Q: A lone tryptophan sits on a loop at the edge of an otherwise mostly helical binding site. It belongs to the target, a bacterial four helix bundle protein, and the binder is an 83-residue minibinder.

Target sequence: MKFSFENLEVYQRAIKFNLVIDDILKREGVTRTLADQLSRAAISIPLNIAEGNGRWHKGDKRQFFWIARGSAFECIPAIEILSLKNAISGQEKDSLRSDLEVIGRMLTKLAQAQDGRSQSLSRLNTQTKYP

Starting binder: MSRRLRREIEREVLRAKTLEEAARIIVKARFEHGADAAIMAFFFYAYASRKGLDSEEQVELLILFSGMIGEESERRHRRGEGV

Structure prediction before any mutation:
């Protein structure tokens, strides 16, 4: 069965990001502390998207989308350290940061849409509206 | 959530025999015991590590329990509003 939020582009991107992180966390030289920190932050992204999408009240939705965005940015220090330790290449670091920036922008637009203040002539994010 | 309760739930998660059972326990922790996303991620990786889940199994579990969280959230917040 396919859950309604699975059609959200930002959720799909968060899942794909987690696939990449799972591969990285298996590499030699990734410390347990760094792996724990990064994995918890990465998983928090789709969890908060799903929970926010299930809320009826716009204030609740907005809060969960902001939390998901915070989780996305929490990944950045860990990714920087992985690159400094040569567990990932500089190119891999830049790609991961770009993915997180895209996810972050999409979550910002979703959160702002709950306020009714954010409209974009070019819709960069796709979202499902609920009654 | 207290450290004692977290360990108790972790033990329950690690006894789960299927991905669906593990997901339900993690979701229950969210809605009955107030686990936040970080605590739920901890339970997820504890289970994945204990059972030796490969990448496909980990993704399946992630989709299962995030989906259940979305559904349960929708169900609980609709209940008081006459649907």
């Amino acid at each position: 069965m396919k859950f309604s939020f699975e059609n959200l582009e930002v959720y799909q991107r968060a899942i794909k990001f987690n696939l990449v992180i799972d591969d990285i966390l298996k590499r030699e030289g990734v410390t347990r502390t760094l792996a724990d920190q990064l994995s918890r932050a990465a998983i928090s992204i789709p969890l908060n998207i799903a929970e926010g999408n299930g809320r009826w009240h716009k204030g609740d939705k907005r809060q969960f989308f902001w939390i998901a965005r915070g989780s996305a940015f929490e990944c950045i220090p860990a990714i920087e350290i992985l690159s400094l330790k040569n567990a990932i290449s500089g190119q891999e670091k830049d790609s991961l940061r770009s993915d997180l920036e895209v996810i972050g922008r999409m979550l910002t637009k979703l959160a702002q849409a709950q306020d009714g203040r954010s409209q974009s002539l070019s819709r960069l994010n796709t979202q499902t509206k609920y009654p | 959530m207290s450290r004692r309760l977290r360990r108790e739930i972790e033990r329950e998660v690690l006894r789960a025999k299927t991905l669906e059972e593990a997901a339900r326990i993690i979701v229950k922790a969210r809605f009955e015991h107030g686990a936040d996303a970080a605590i739920m991620a901890f339970f997820f990786y504890a289970y994945a590590s204990r059972k030796g889940l490969d990448s496909e199994e980990q993704v399946e579990l992630l989709i299962l329990f995030s989906g259940m969280i979305g559904e349960e959230s929708e169900r609980r917040h609709r209940r008081g509003e006459g649907v």

How should I read the comparisons?

A: Structures and outcomes alike are computed, with no measured affinity behind them. Each step makes one or more substitutions in the running best binder and is compared with it. At the start, binder helices 3 and 4 supply most of the interface.

Q: What happens with Arg30 to Glu and Phe44 to Lys?

A: The pair ranks worse and is dropped. Arg30, on helix 2, forms a salt bridge with target Glu51, while Phe44, on helix 3, rests against target Ile43. The variant has no reliable pose, but like charges facing each other and a charge on a hydrophobic patch could each hurt.

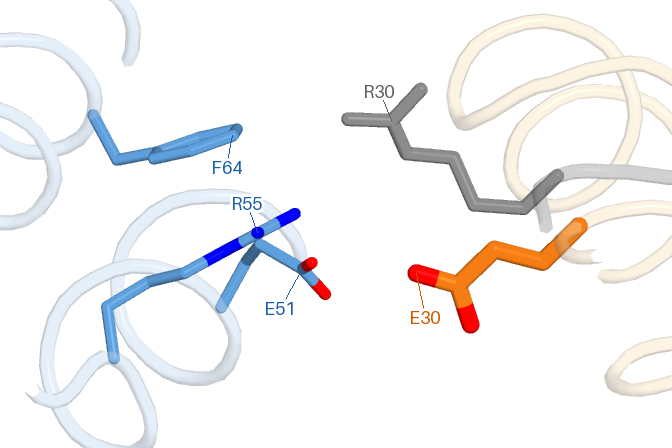
Arg30 to Glu, with the old side chain gray, the new one orange, and target Glu51, Arg55 and Phe64 blue. Only one of the repeated predictions is pictured each time, with dashes for its possible hydrogen bonds; the discussion ignores those that don't recur across predictions.

Q: And Ser66 to Glu with Ser73 to Phe, on helix 4?

A: A predicted loss, so the start stands. Ser66 hydrogen-bonds to target Tyr11, and Ser73 to target Arg55 and the Glu51 backbone. These larger replacements may not fit, though their placement is uncertain.

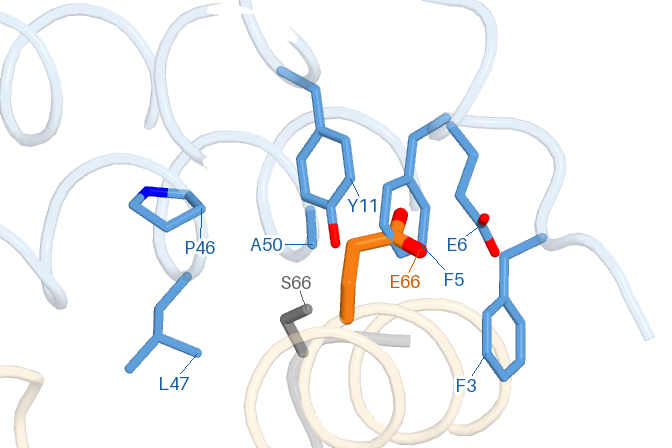
Ser66 to Glu, overlaid on the earlier pose, near target Phe5, Tyr11 and Leu47.

Q: What about Ala41 to Gln alone?

A: It is inferior by the score and is discarded. Ala41, on helix 3, nestles against target Arg40 and Ile43. No dependable complex emerges with glutamine, which suggests there is little room for a longer, polar side chain.

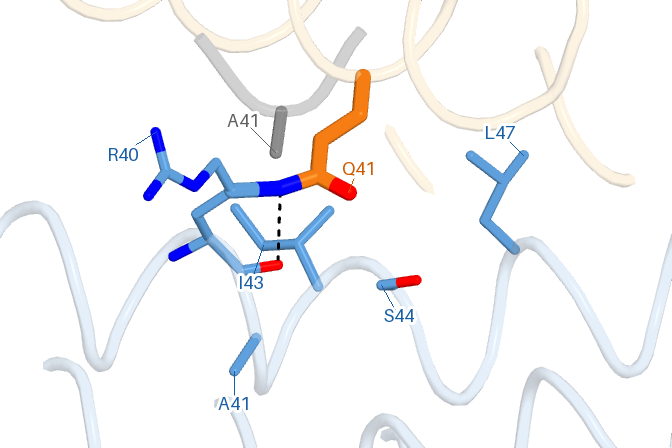
Ala41 to Gln, with target Arg40, Ile43, Ser44 and Leu47.

Q: Next door, how does Phe42 to Asp fare?

A: It ranks better and becomes the running best. The phenylalanine only grazes target Arg40, whereas aspartate forms a salt bridge with it, although binder Ser66 loses its packing against target Leu47. The benefit could come from pairing the charges or from removing a poorly packed aromatic ring.

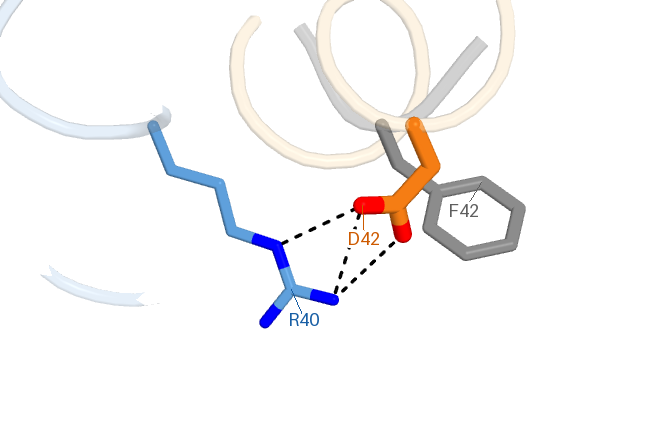
Phe42 to Asp beside target Arg40.

Q: From there, Asp42 to Tyr with His77 to Trp?

A: Predicted affinity decreases, and neither is kept. Tyrosine gives up the salt bridge to target Arg40 and restores a ring. His77, on helix 4, hydrogen-bonds to and leans on target Arg55. With no trustworthy pose, this step cannot separate the two effects.

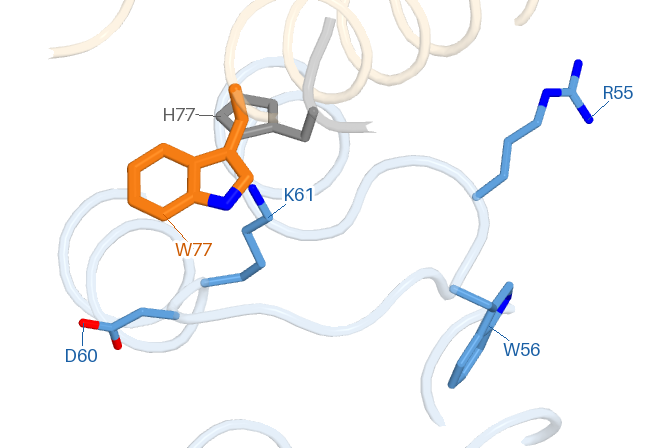
His77 to Trp, with target Arg55, Trp56, Asp60 and Lys61.

Q: How about Glu60 to Lys and His77 to Arg?

A: That variant ranks worse, leaving the running best in place. Glu60, on helix 4, has no consistent target partner, while His77 bonds to target Arg55. An arginine there might be repelled, but the new contacts cannot be assigned.

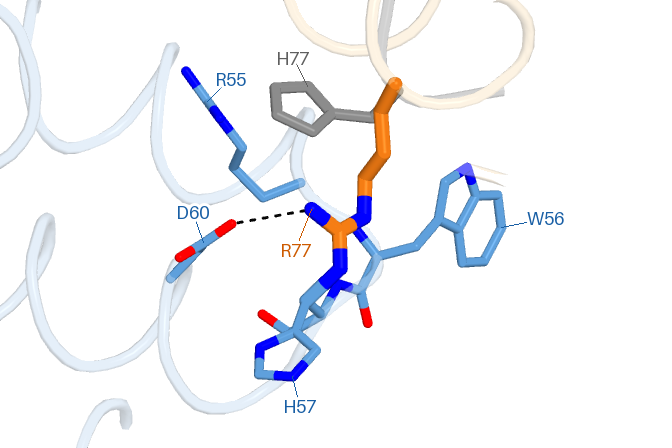
His77 to Arg, with target Arg55, Trp56, His57 and Asp60.

Q: What comes of Phe31 to Lys with Glu71 to Asp?

A: A large predicted loss, and both are set aside. Phe31, on helix 2, lies against target Glu51, and Glu71, on helix 4, against target Phe3. Losing the ring or shortening the acid could remove useful packing, though the variant's pose is unresolved.

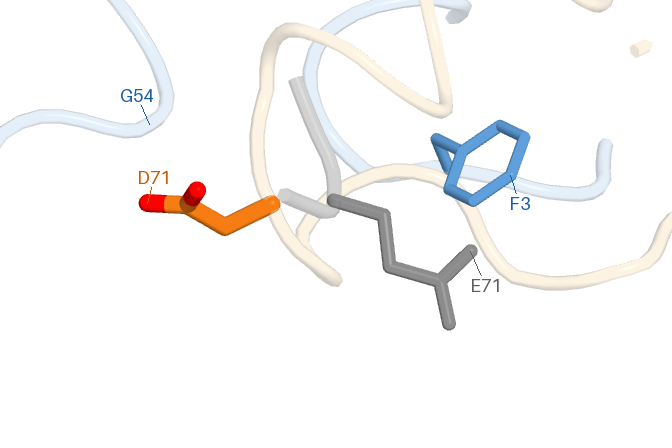
Glu71 to Asp, overlaid on the earlier pose, with target Phe3 and Gly54.

Q: On helix 3, Tyr45 to Ile and Ser49 to Arg?

A: This ranks far better, and both carry forward. Ile45 keeps the tyrosine's contacts with target Ser39 and Ile43 and adds target Arg40. Ser49 has no steady partner, but Arg49 reaches target Asp36 for a salt bridge and lies along target Arg32 despite their like charges.

Binder Ala38 and Asp42 also gain packing against target Arg40, and binder Met40 against target Leu47, while binder Glu74 and Arg78 lose some contact. Helix 3 seems to seat more fully, though neither substitution can take sole credit.

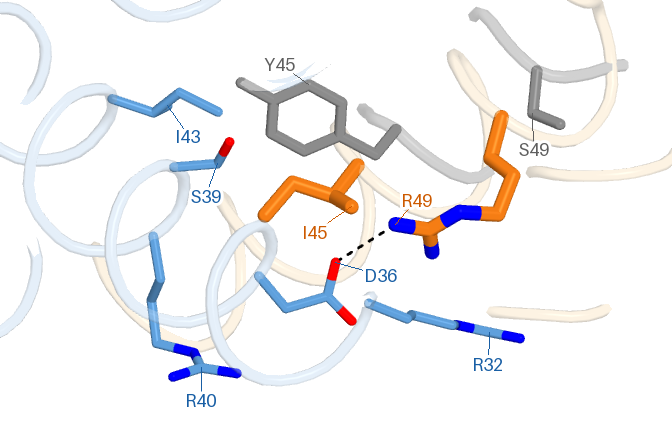
Tyr45 to Ile and Ser49 to Arg, with target Arg32, Asp36, Ser39, Arg40 and Ile43.

Q: Then Arg49 to Val with Arg78 to Leu?

A: It is far inferior by the score, so both arginines stay. Val49 loses the bridge to target Asp36 and merely brushes target Arg32. On helix 4, Leu78 lacks the backbone hydrogen bond that Arg78 makes with target Trp56, and binder Ser66 loses its bond to target Tyr11. Any of these could contribute.

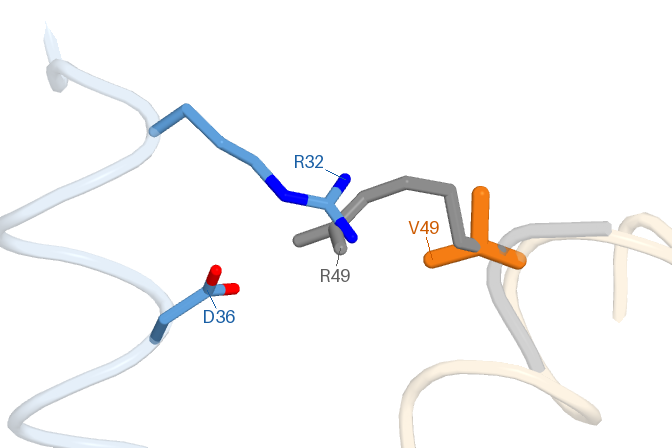
Arg49 to Val, with target Arg32 and Asp36.

Q: What does Glu74 to Ala do?

A: The ranking is about level, and Glu74 is retained. Either residue at this helix 4 position touches target Gly54, so the carboxylate appears to add little.

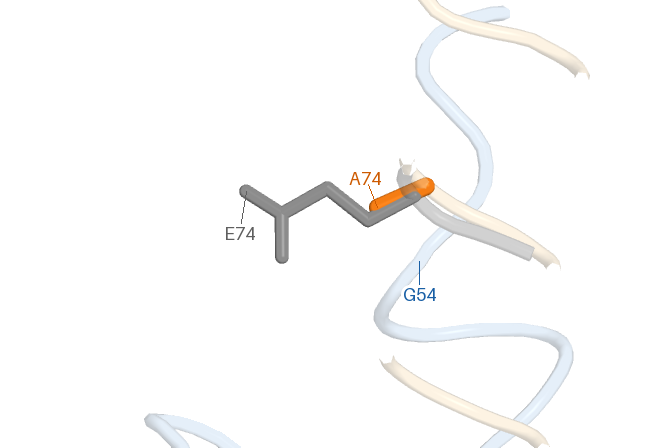
Glu74 to Ala beside target Gly54.

Q: And Ile69 to Lys?

A: Predicted affinity decreases sharply, so isoleucine stays. Ile69, on helix 4, presses against target Glu51. Lysine might look like a natural partner for that acid, yet it yields no convincing pose. The position probably needs nonpolar packing more than an opposite charge, which is costly to bury.

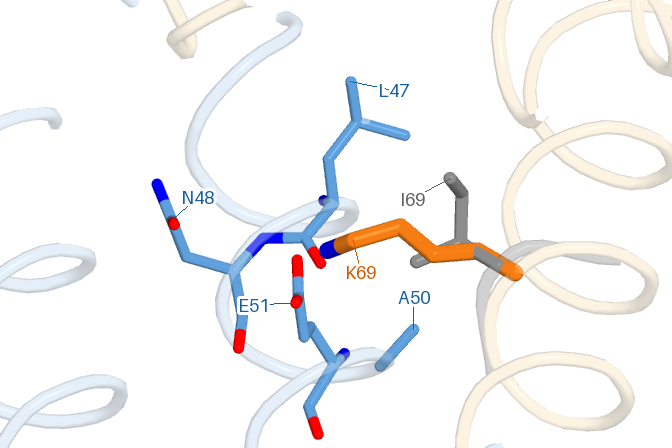
Ile69 to Lys, overlaid on the earlier pose, with target Leu47, Asn48, Ala50 and Glu51.

Q: What about Phe65 to Met with Ser73 to Leu, on the same helix?

A: A predicted gain, giving a new running best. Met65 keeps the contact with target Leu47. Leu73 gives up serine's hydrogen bonds and lies against target Glu51, Gly54 and Arg55, plausibly covering their nonpolar portions.

Elsewhere, binder Ile45, Leu62 and Ser66 pick up target Asp36, Leu47 and Phe5 respectively, while binder Phe31, Ser55 and Ile63 lose contacts. The gain belongs to the pair.

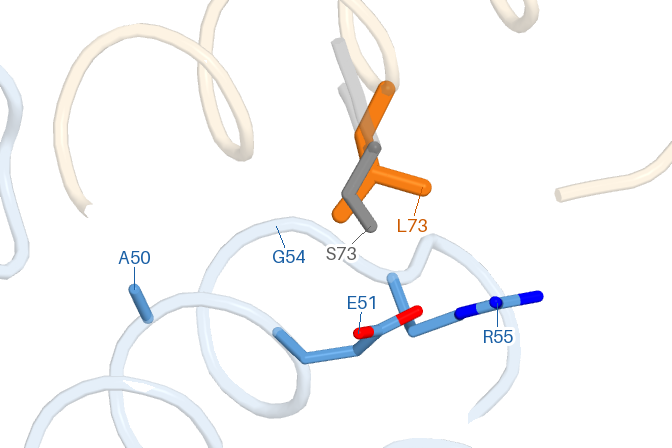
Ser73 to Leu, with target Ala50, Glu51, Gly54 and Arg55.

Q: How does His77 to Trp do by itself?

A: It is essentially a tie, and histidine remains. His77 now rests on target Trp56, and tryptophan does the same. That points toward Tyr42 as the trouble in the earlier pairing, although the binder has since changed.

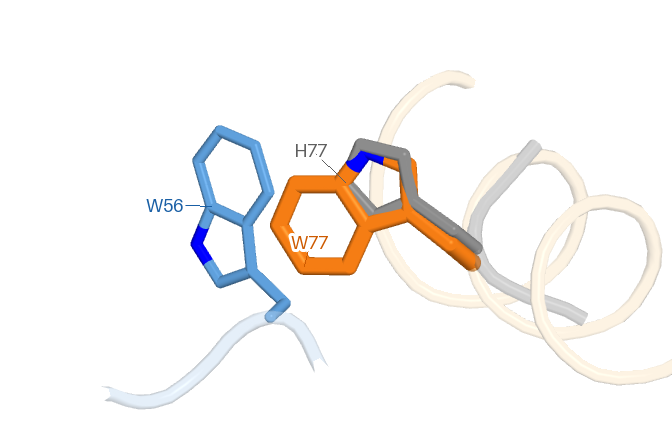
His77 to Trp beside target Trp56.

Q: And Asp42 to Ser with Ile63 to Ala?

A: Predicted affinity hardly moves, and neither is adopted. Ser42 loses the salt bridge and only skims target Arg40. On helix 4, Ile63 has only glancing contacts, as does alanine. Unless the substitutions offset each other, the earlier gain at position 42 may owe more to removing phenylalanine than to adding charge.

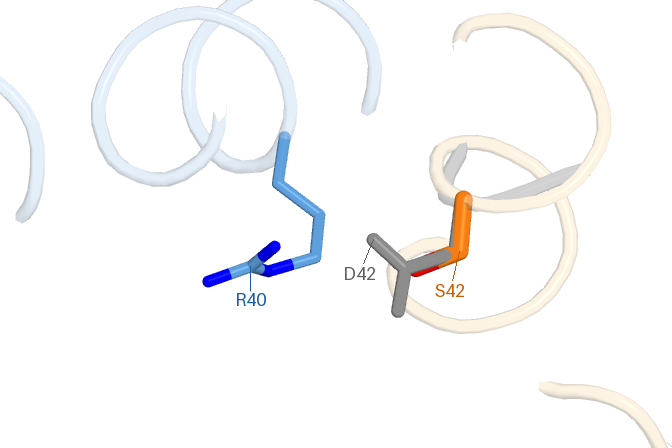
Asp42 to Ser beside target Arg40.

Q: What of Ser55 to Ile and Gln58 to Arg, early in helix 4?

A: They rank about the same, so the running best holds. Both original residues hydrogen-bond to target Asp22. Ile55 instead contacts target Leu19, Asp22, Asp23 and Lys26, and Arg58 forms a salt bridge with target Asp22. The new contacts may simply replace the value of the old ones.

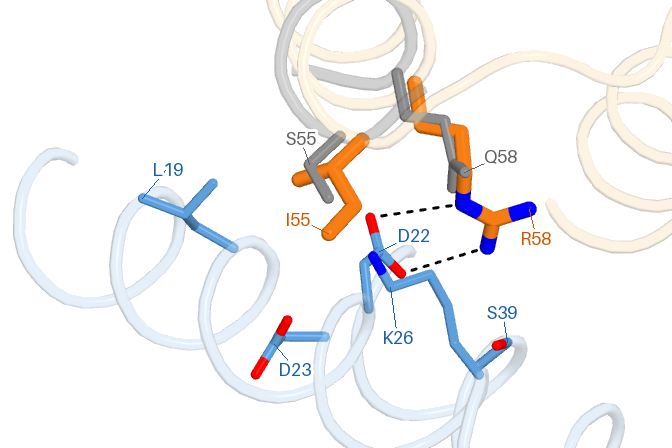
Ser55 to Ile and Gln58 to Arg, with target Leu19, Asp22, Asp23 and Lys26.

Q: And Arg30 to Tyr with Leu62 to Val?

A: The result is far inferior by the score and is not kept. Tyr30 touches and hydrogen-bonds to target Glu51 but cannot form a salt bridge. Leu62, on helix 4, spans target Ile15, Asn18, Pro46 and Leu47, whereas the shorter valine reaches only target Ile43 and Pro46. Helix 3 also sheds some packing. Lost charge pairing and lost reach are both plausible causes.

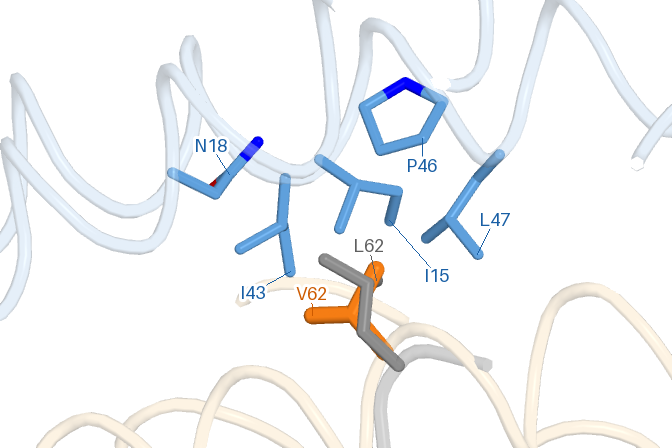
Leu62 to Val, with target Ile15, Asn18, Ile43, Pro46 and Leu47.

Q: Which design ranks best overall?

A: The one carrying Phe42 to Asp, Tyr45 to Ile, Ser49 to Arg, Phe65 to Met and Ser73 to Leu. It ranks far better than the start, and its interface is predicted with confidence.

Its sequence: MSRRLRREIEREVLRAKTLEEAARIIVKARFEHGADAAIMADFFIAYARRKGLDSEEQVELLILMSGMIGEELERRHRRGEGV

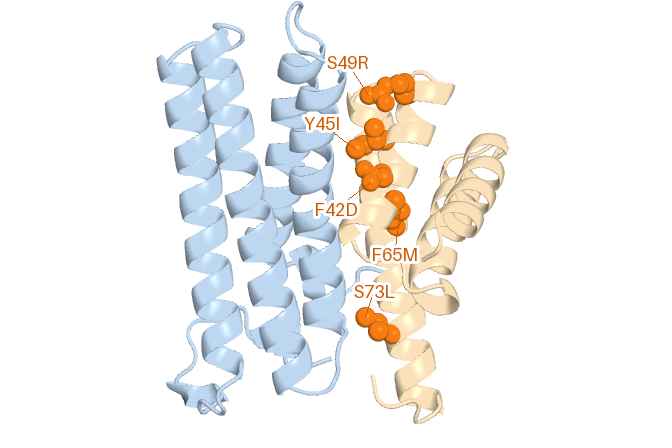
The whole final complex, with the target pale blue, the binder pale orange and side chains that differ from the start as orange spheres.

Q: So what does this target want from a binder?

A: The predictions favor a nonpolar core over target Ile43, Pro46 and Leu47. Binder helix 3 supplies a small Ala41 along with Phe44 and Ile45, and helix 4 supplies Leu62, Met65 and Ile69, with Leu73 extending the packing to target Gly54 and Arg55.

Around that core, they favor designs with Arg30 facing target Glu51, Arg49 facing target Asp36, Ser66 bonding to target Tyr11, and a small polar residue at 42 beside target Arg40. Many of these preferences rest on paired substitutions. Binder positions 55, 58, 63 and 74 appear more tolerant, and 77 accepts histidine or tryptophan.

The clearest things to avoid are glutamine at 41, an aromatic ring at 42 and lysine at 69, even with a target acid nearby.